The target is L-2-amino-thiazoline-4-carboxylic acid hydrolase from Hadesarchaea archaeon DG-33-1: MKRIEELSKEEQDIVRDTTTYMGLAMAYRERYGDESLEVLRSFGEKMSTKIGNELKQKGIKGSGVEDLRKMNDLQTEDFPDETFKYEVEANKLRIIREVPSLCPMILVSKELNIPLRTVCENLAFPQFHAIMKTVNPNVKHTCIEISEQRCVHDLEI

The starting design is a 71-residue minibinder: MDIHEILELIRLILANGRNDDEVDKAIEVILKVVEKLAKETDDEDQREQFQILAEFLRGLLKRRRRRREEE

Predicted starting complex, target first:
Amino acid sequence: MKRIEELSKEEQDIVRDTTTYMGLAMAYRERYGDESLEVLRSFGEKMSTKIGNELKQKGIKGSGVEDLRKMNDLQTEDFPDETFKYEVEANKLRIIREVPSLCPMILVSKELNIPLRTVCENLAFPQFHAIMKTVNPNVKHTCIEISEQRCVHDLEI
Amino acid sequence: MDIHEILELIRLILANGRNDDEVDKAIEVILKVVEKLAKETDDEDQREQFQILAEFLRGLLKRRRRRREEE
């Protein structure tokens, strides 16, 4: 497993900024309530929608299961150490990510000492769903399994 | 002033706020400062960081206002 020092400068900046905003949101929540986390989710969804629309221009023309797979491939193109397995059905794509080389969400979880699911529910999941909605606006996302060793996601249309 | 100093100031305001009005006013002041910094900076990366923070603060103020209206 890579350490944070082994990340590129861009990756280190992303982890640092994400950790800072998540930490601020959690500190706010402790005293005032969930508004900060709602903002964090909404902002992530907005940015991820923009990214998804940009990535579609790289050859995603349909809205089916294979187009969802292509979107995941495009989104992860820059992370060659990650391994994905796909299980494809007519209206469902299962994405299996095993032995994450260096998931930013795991680093945020460890730095802030908060559950990985809490981090992903407010960062990775809404962002992932938003990107996939750019391919198919009716897509439903379910996290089947989440851990430091693997995660499994279902996308249903 | 860099974005990390501003983020630390926000954290202190949140930790020490006495009531919703004081917190809102402090956040609004910081939002104006951040918007000005975003407009004046020549560094594209810095501008983006300030714009992101401004959007976060605007969203926070909007949701705080909504919560009070629901009460």

The site is helical. Target residues Y21, L24, Y28, Y32, V39 and F43 form an aromatic and aliphatic surface, with charged residues such as R31, E35, E38 and K46 nearby. The binder meets it mainly with its first and third helices.

Every structure here is predicted, and every outcome is computed from the modelled interface rather than measured. Each variant is built on, and compared with, the best design so far, called the parent sequence.

## G17A, F56A, R64V

The backbone of binder G17 hydrogen-bonds to target R31, while F56 rests against target Y21 and V39, and R64 hydrogen-bonds to target Y28. Say we engineer in G17A, F56A and R64V. Gain, loss, or no real change in binding?

A large predicted loss, with no reliable placement of the binder. Losing the F56 ring plausibly leaves a cavity, though the three effects cannot be separated.

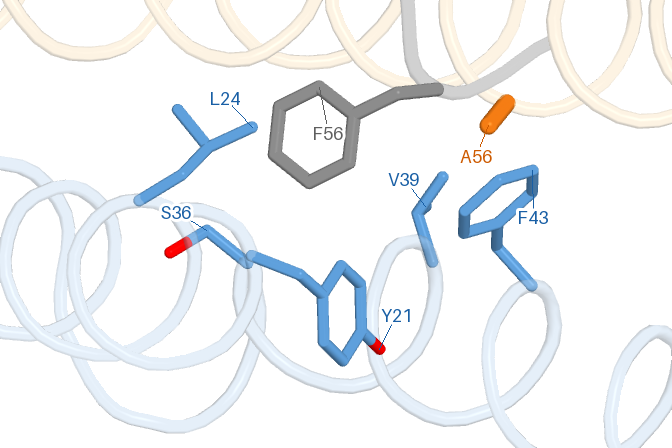
Binder F56A, with the old side chain gray, the new one orange, and target Y21, L24, S36, V39 and F43 blue. Each close-up shows one of several predicted models, with close polar atoms joined by dashes; the text counts only contacts that most of the models share.

## L7S, I13E, Q49H

Binder L7 grazes target T20, Y21 and L24, I13 grazes target Y32, and Q49 has no consistent partner. What do you predict L7S, I13E and Q49H do to target engagement?

Probably much weaker engagement, and no clear pose emerges. Replacing two hydrophobic residues with polar ones may disturb how the first helix packs.

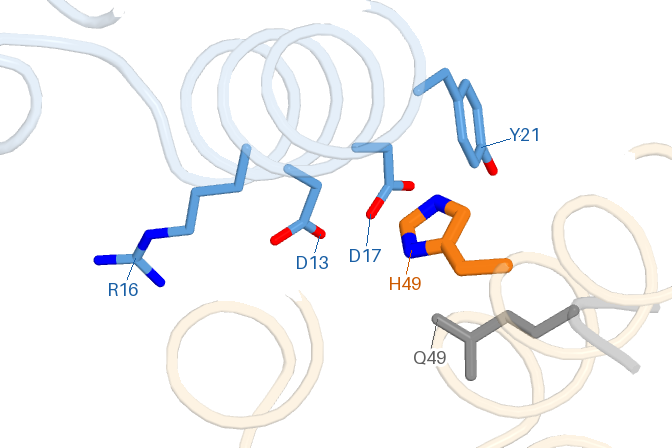
Binder Q49H with target D13, R16, D17 and Y21.

## I3F, A15V, F56Y

Binder I3 brushes target Y21, the A15 backbone hydrogen-bonds to target R31, and F56 lies against target Y21 and V39. Is complex formation favoured or disfavoured by I3F, A15V and F56Y?

Disfavoured, in the prediction. F3 now packs against target Y21, V15 keeps the backbone bond, and Y56 adds contact with target L24 and a hydrogen bond to S36. Binder V23 loses target Y32. Burying a hydroxyl may cost more than it returns, but the contacts do not explain the decline.

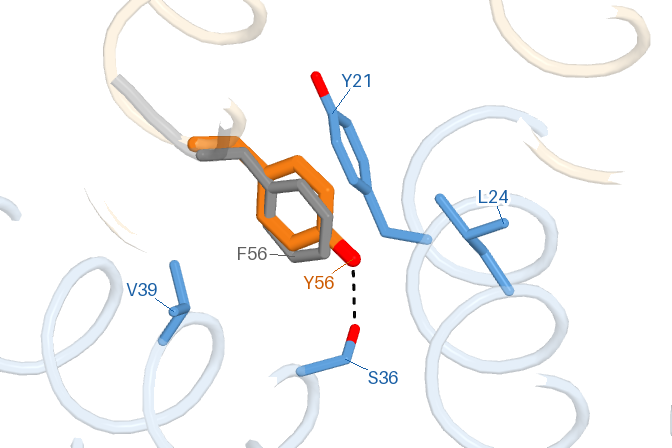
Binder F56Y with target Y21, L24, S36 and V39.

## L14A

Binder L14 nestles among target L24, Y28 and Y32, and its backbone hydrogen-bonds to R31 and Y32. Do you think L14A leaves the target more firmly bound than the parent sequence does?

No, far less firmly by prediction, with no dependable pose. Alanine suits helices and retains the backbone groups, so lost side-chain packing is the likely cause.

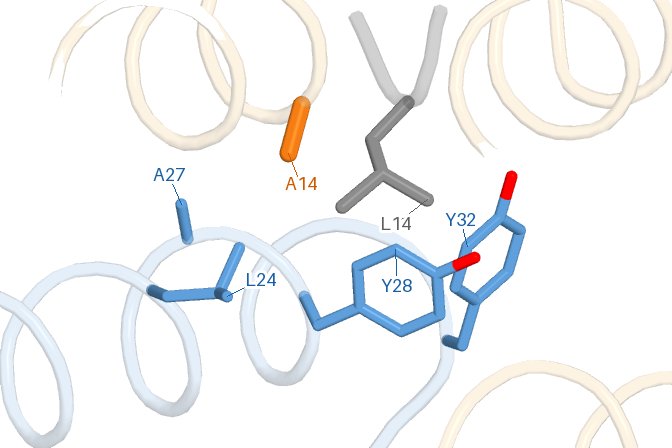
Binder L14A with target L24, A27, Y28 and Y32.

## R11T, L14V, R64V

Binder R11 just reaches target L24, L14 sits against target L24, Y28 and Y32, and R64 hydrogen-bonds to target Y28. Would you keep or drop a variant with R11T, L14V and R64V?

Keep it; predicted binding improves, and it becomes the parent sequence. T11 packs against target L24, V14 against target A27, Y28 and R31, and V64 against target Y28 and Y32. The backbone bond from position 14 to R31 survives. Binder H4 gains a hydrogen bond to target D17, and binder D20 a salt bridge to R31. Compact branched side chains may let the helices seat better, though no single mutation can take the credit.

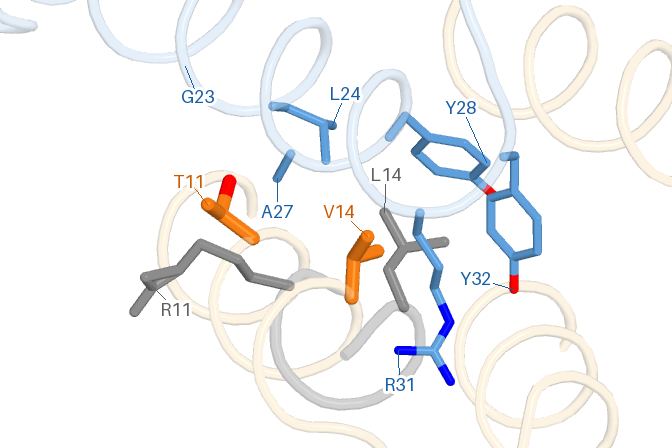
Binder L14V and R11T with target G23, L24, A27, Y28, R31 and Y32.

## L7N, V23I, I52R

Binder L7 now rests on target T20 and Y21, V23 skims target R31 and Y32, and I52 lies against target F43 and M47. With L7N, V23I and I52R, would the binder lose grip?

Yes, its modelled grip loosens greatly, and its position becomes uncertain. Asparagine and arginine probably suit these largely nonpolar patches poorly, since both are costly to strip of water.

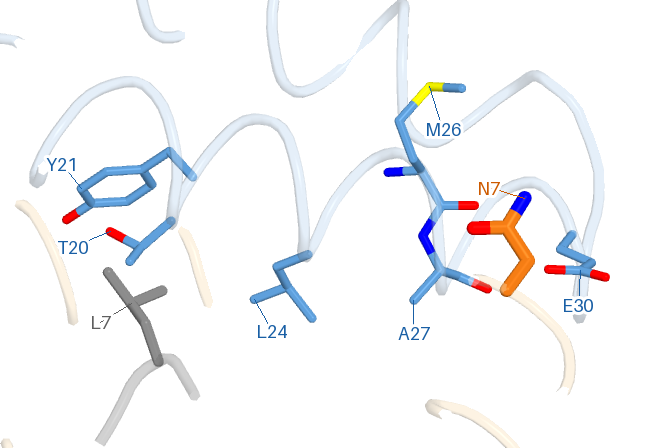
Binder L7N, laid onto the earlier design's pose, with target T20, Y21, L24 and nearby residues.

## I10L

Binder I10, in the first helix, leans on target L24. Say we introduce I10L. Gain, loss, or no real change in binding?

A predicted gain, and the mutation is carried forward. L10 still meets L24, and hydrogen bonds appear from binder H4 to target R16, T11 to the target L24 backbone, and the L53 backbone to target Y21. Leucine has the same size but branches farther from the backbone, which may help the helix settle.

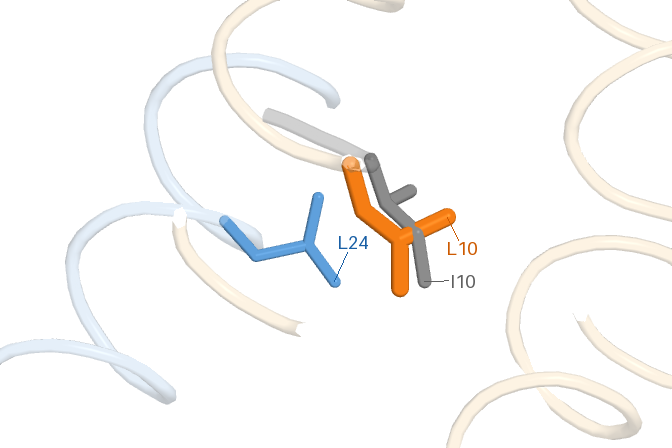
Binder I10L with target L24.

## H4Y

Binder H4 packs against target R16 and D17 and hydrogen-bonds to both. What consequence do you predict H4Y has for engagement?

Probably far weaker engagement, with no convincing pose. The longer tyrosine may fit this charged edge less comfortably than histidine does.

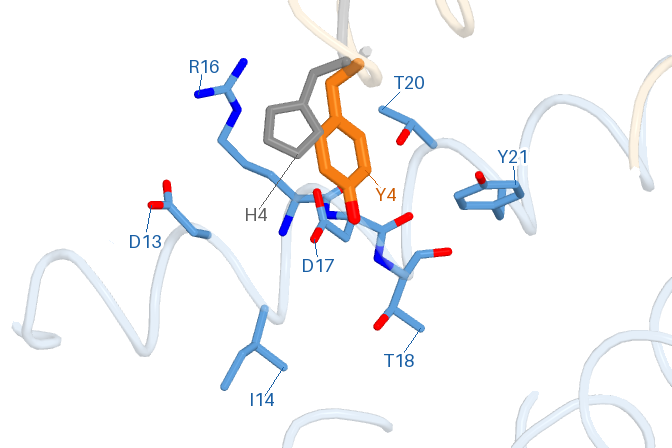
Binder H4Y, laid onto the earlier design's pose, with target R16, D17, T20 and nearby residues.

## I52V, F56I, R63Y

Along the third helix, binder I52 covers target F43 and M47, and F56 sits among target Y21, L24, V39, L40 and F43. Binder R63 touches target E35 and V39 and pairs with E38. Do I52V, F56I and R63Y favour or disfavour complex formation?

They are predicted to disfavour it strongly, leaving no settled pose. Shrinking two hydrophobic side chains may leave gaps around target F43, and the tyrosine could also contribute.

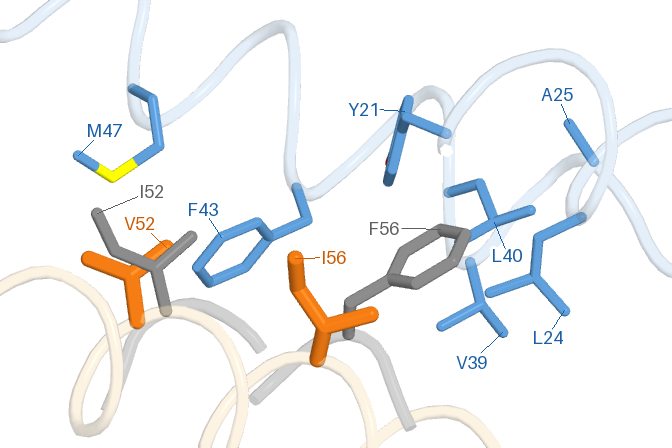
Binder F56I and I52V with target Y21, L24, A25, V39, L40, F43 and M47.

## L53A

Binder L53 presses on target Y21 and hydrogen-bonds to it through the backbone. In your view, does L53A hold the target more firmly than the parent sequence?

No, less firmly in the model. A53 scarcely reaches Y21, and a new salt bridge from binder D2 to target R16 does not make up the difference. Leucine's length seems useful for covering the ring.

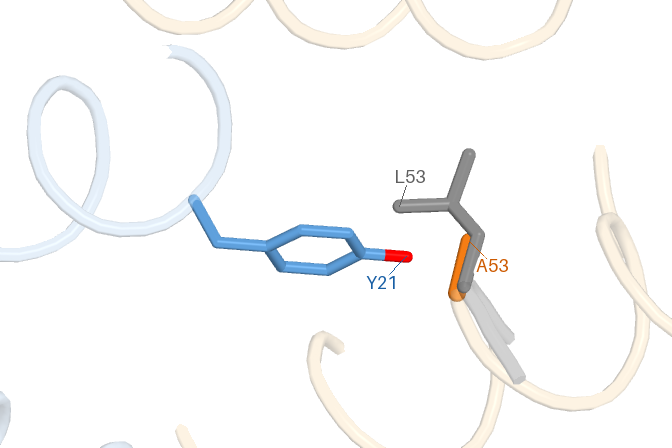
Binder L53A with target Y21.

## I3N, E8W, I27Q

Binder I3 brushes target D17 and Y21, E8 rests on target T20, and I27 grazes target Y28. Would you keep or drop a variant with I3N, E8W and I27Q?

Either way; predicted binding hardly shifts, and the parent sequence stays. N3 remains peripheral, W8 finds no lasting contact, and Q27 hydrogen-bonds to target Y28 and Y32. Binder T11 and L53 lose their hydrogen bonds to the target, so gains and losses may cancel.

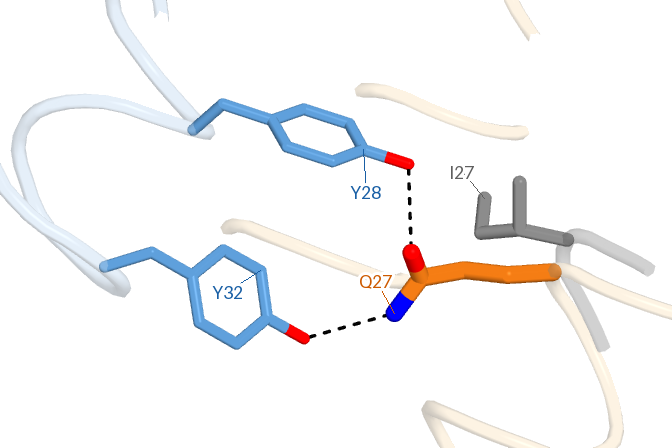
Binder I27Q with target Y28 and Y32.

## L10V, T11D, E48R

Binder L10 packs against target L24, T11 hydrogen-bonds to that residue's backbone, and E48 forms a salt bridge with target K50. Would L10V, T11D and E48R cost the binder its grip?

Yes, the predicted grip loosens sharply, with no trustworthy pose. Each mutation is suspect: valine has less reach, aspartate puts charge beside L24, and arginine could repel K50.

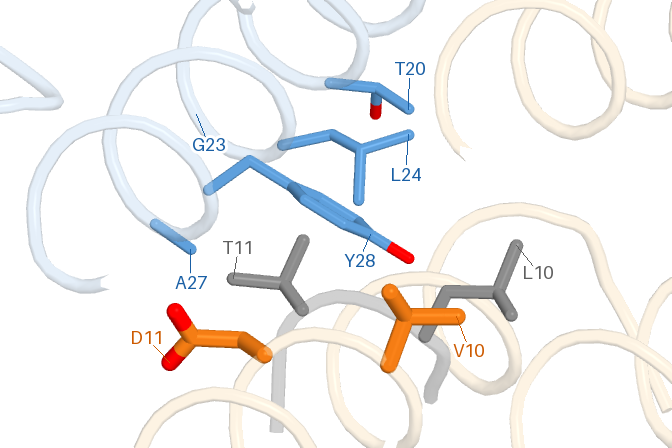
Binder T11D and L10V with target T20, G23, L24, A27 and Y28.

## L10K, Q49H, V64I

Binder L10 contacts target L24, Q49 skims target Y21, and V64 sits against target Y28 and Y32. Say we build in L10K, Q49H and V64I. Gain, loss, or no real change?

A large computed loss, and the binder cannot be placed reliably. A charged lysine against hydrophobic L24 is a plausible cause, although its effect is not isolated.

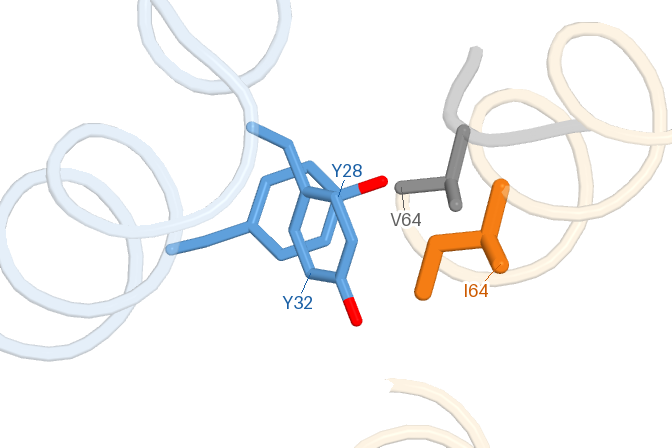
Binder V64I with target Y28 and Y32.

## L7V

Binder L7 spans target T20, Y21 and L24. What would you predict for engagement after L7V?

Probably much weaker engagement. V7 keeps T20 and L24 but loses Y21, and binder H4 loses its hydrogen bond to target R16. Hydrophobic character alone seems insufficient here without leucine's reach.

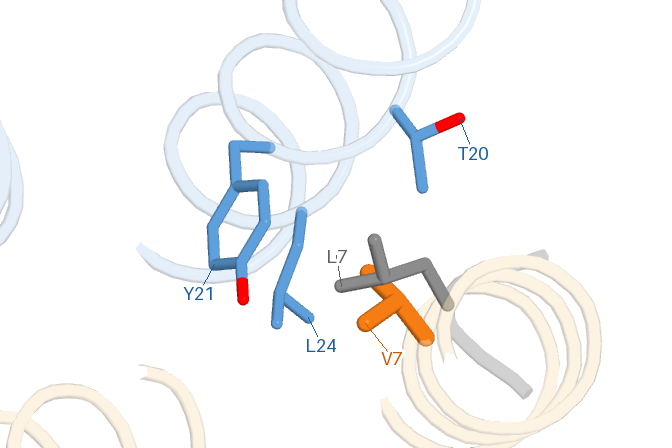
Binder L7V with target T20, Y21 and L24.

## R63A

Binder R63 lies along target E35 and V39 and makes a salt bridge with E38. Is complex formation favoured or disfavoured by R63A?

Favoured, by prediction, and this becomes the parent sequence. A63 only brushes E35 and V39, and no new contact explains the gain. Perhaps an exposed salt bridge returns too little for restraining a flexible arginine.

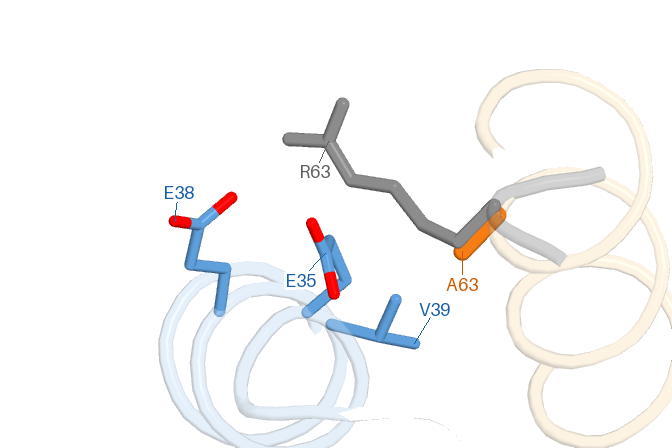
Binder R63A with target E35, E38 and V39.

## H4Y, I13V, I52F

Binder H4 now only grazes target R16, D17 and T20, I13 has no regular partner, and I52 covers target F43 and M47. Do you expect H4Y, I13V and I52F to leave the target more firmly bound?

No, far less firmly in the prediction. Y4 packs against target R16 and D17 and hydrogen-bonds to D17, V13 stays out of contact, and F52 keeps the same partners. Binder L7, E8 and T11 each lose a contact, suggesting that the first helix shifts to accommodate tyrosine.

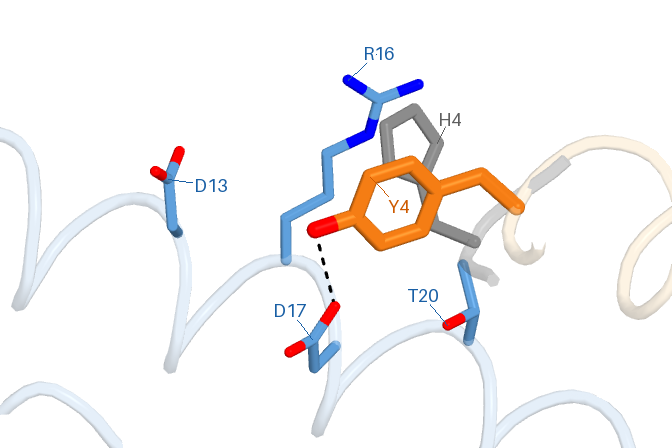
Binder H4Y with target D13, R16, D17 and T20.

## H4Y, I52F, A63I

Binder H4 skims target R16, D17 and T20, I52 meets target F43 and M47, and A63 brushes target E35 and V39. Would a variant with H4Y, I52F and A63I lose grip?

Yes, its computed grip loosens greatly. Y4 packs against target R16, F52 adds target K50, and I63 meets target Y28, E35, S36 and V39. However, binder L7 loses target L24, binder D24 and L53 lose hydrogen bonds, and binder E48 approaches the like-charged target E54. The added bulk may displace the binder.

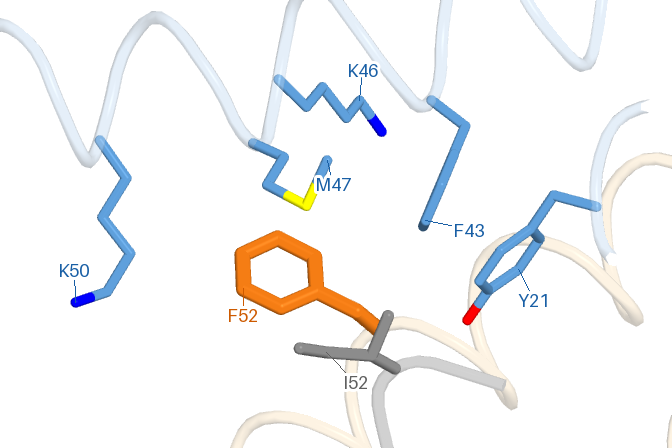
Binder I52F with target Y21, F43, K46, M47 and K50.

## I52F

Binder I52 sits against target F43 and M47. Say we introduce I52F alone. Gain, loss, or no real change in binding?

A predicted loss. F52 keeps both partners, while binder T11 and E55 gain packing with target L24 and K46 respectively, so the contacts offer no clear reason. The ring may simply fit less well. The loss is milder than when H4Y and other mutations accompany it, suggesting that those add harm.

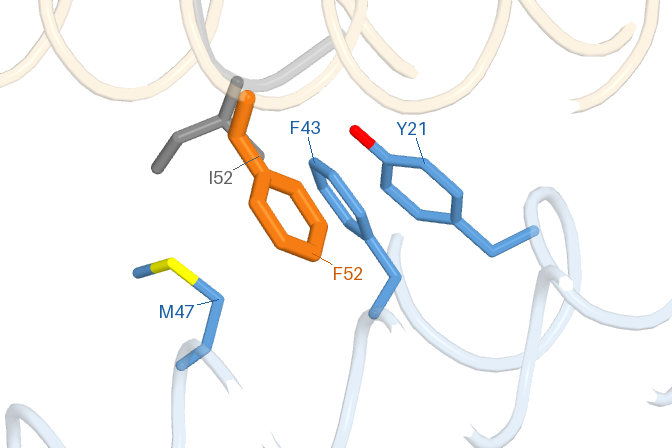
Binder I52F with target Y21, F43 and M47.

## What the target wants

The best design carries I10L, R11T, L14V, R63A and V64 from the R64V mutation. It is predicted to bind far better than the start, with a confidently modelled interface.

Its sequence is: MDIHEILELLTLIVANGRNDDEVDKAIEVILKVVEKLAKETDDEDQREQFQILAEFLRGLLKAVRRRREEE

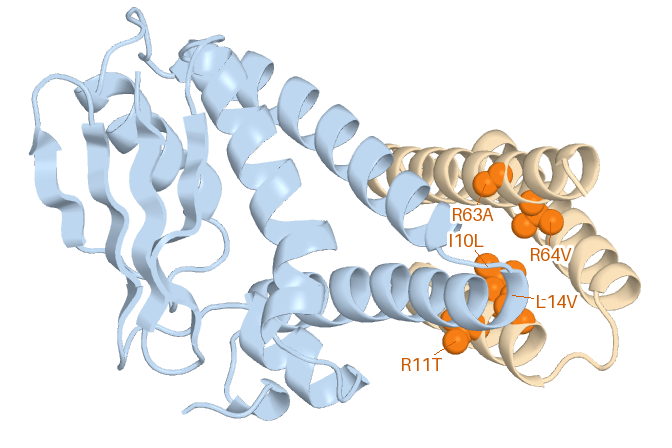
The final complex, with the target pale blue, the binder pale orange, and side chains that differ from the start as orange spheres.

On the binder's first helix, the predictions favour leucines at 7 and 10, together covering target T20, Y21 and L24. Threonine at 11 and valine at 14 serve well in combination, continuing the contact toward target A27, Y28 and R31. The backbones of binder V14 and G17 and the side chain of D20 hold target R31, while binder D24 hydrogen-bonds to target Y32.

On the third helix, they favour isoleucine at 52 against target F43 and M47, leucine at 53 against target Y21, and phenylalanine at 56 in the hydrophobic centre. Binder L60 and V64 extend that packing to target Y28, with E55 and R67 supplying polar contacts and a small alanine preferred at 63.

The predictions argue against shortening binder 7 or 53, reducing 14 to alanine, and placing tyrosine at 4 or phenylalanine at 52. Less directly, they discourage polar or charged residues at 7, 10 and 52, and replacing F56. Overall, they favour well-fitted hydrophobic side chains over extra bulk or added polar contacts.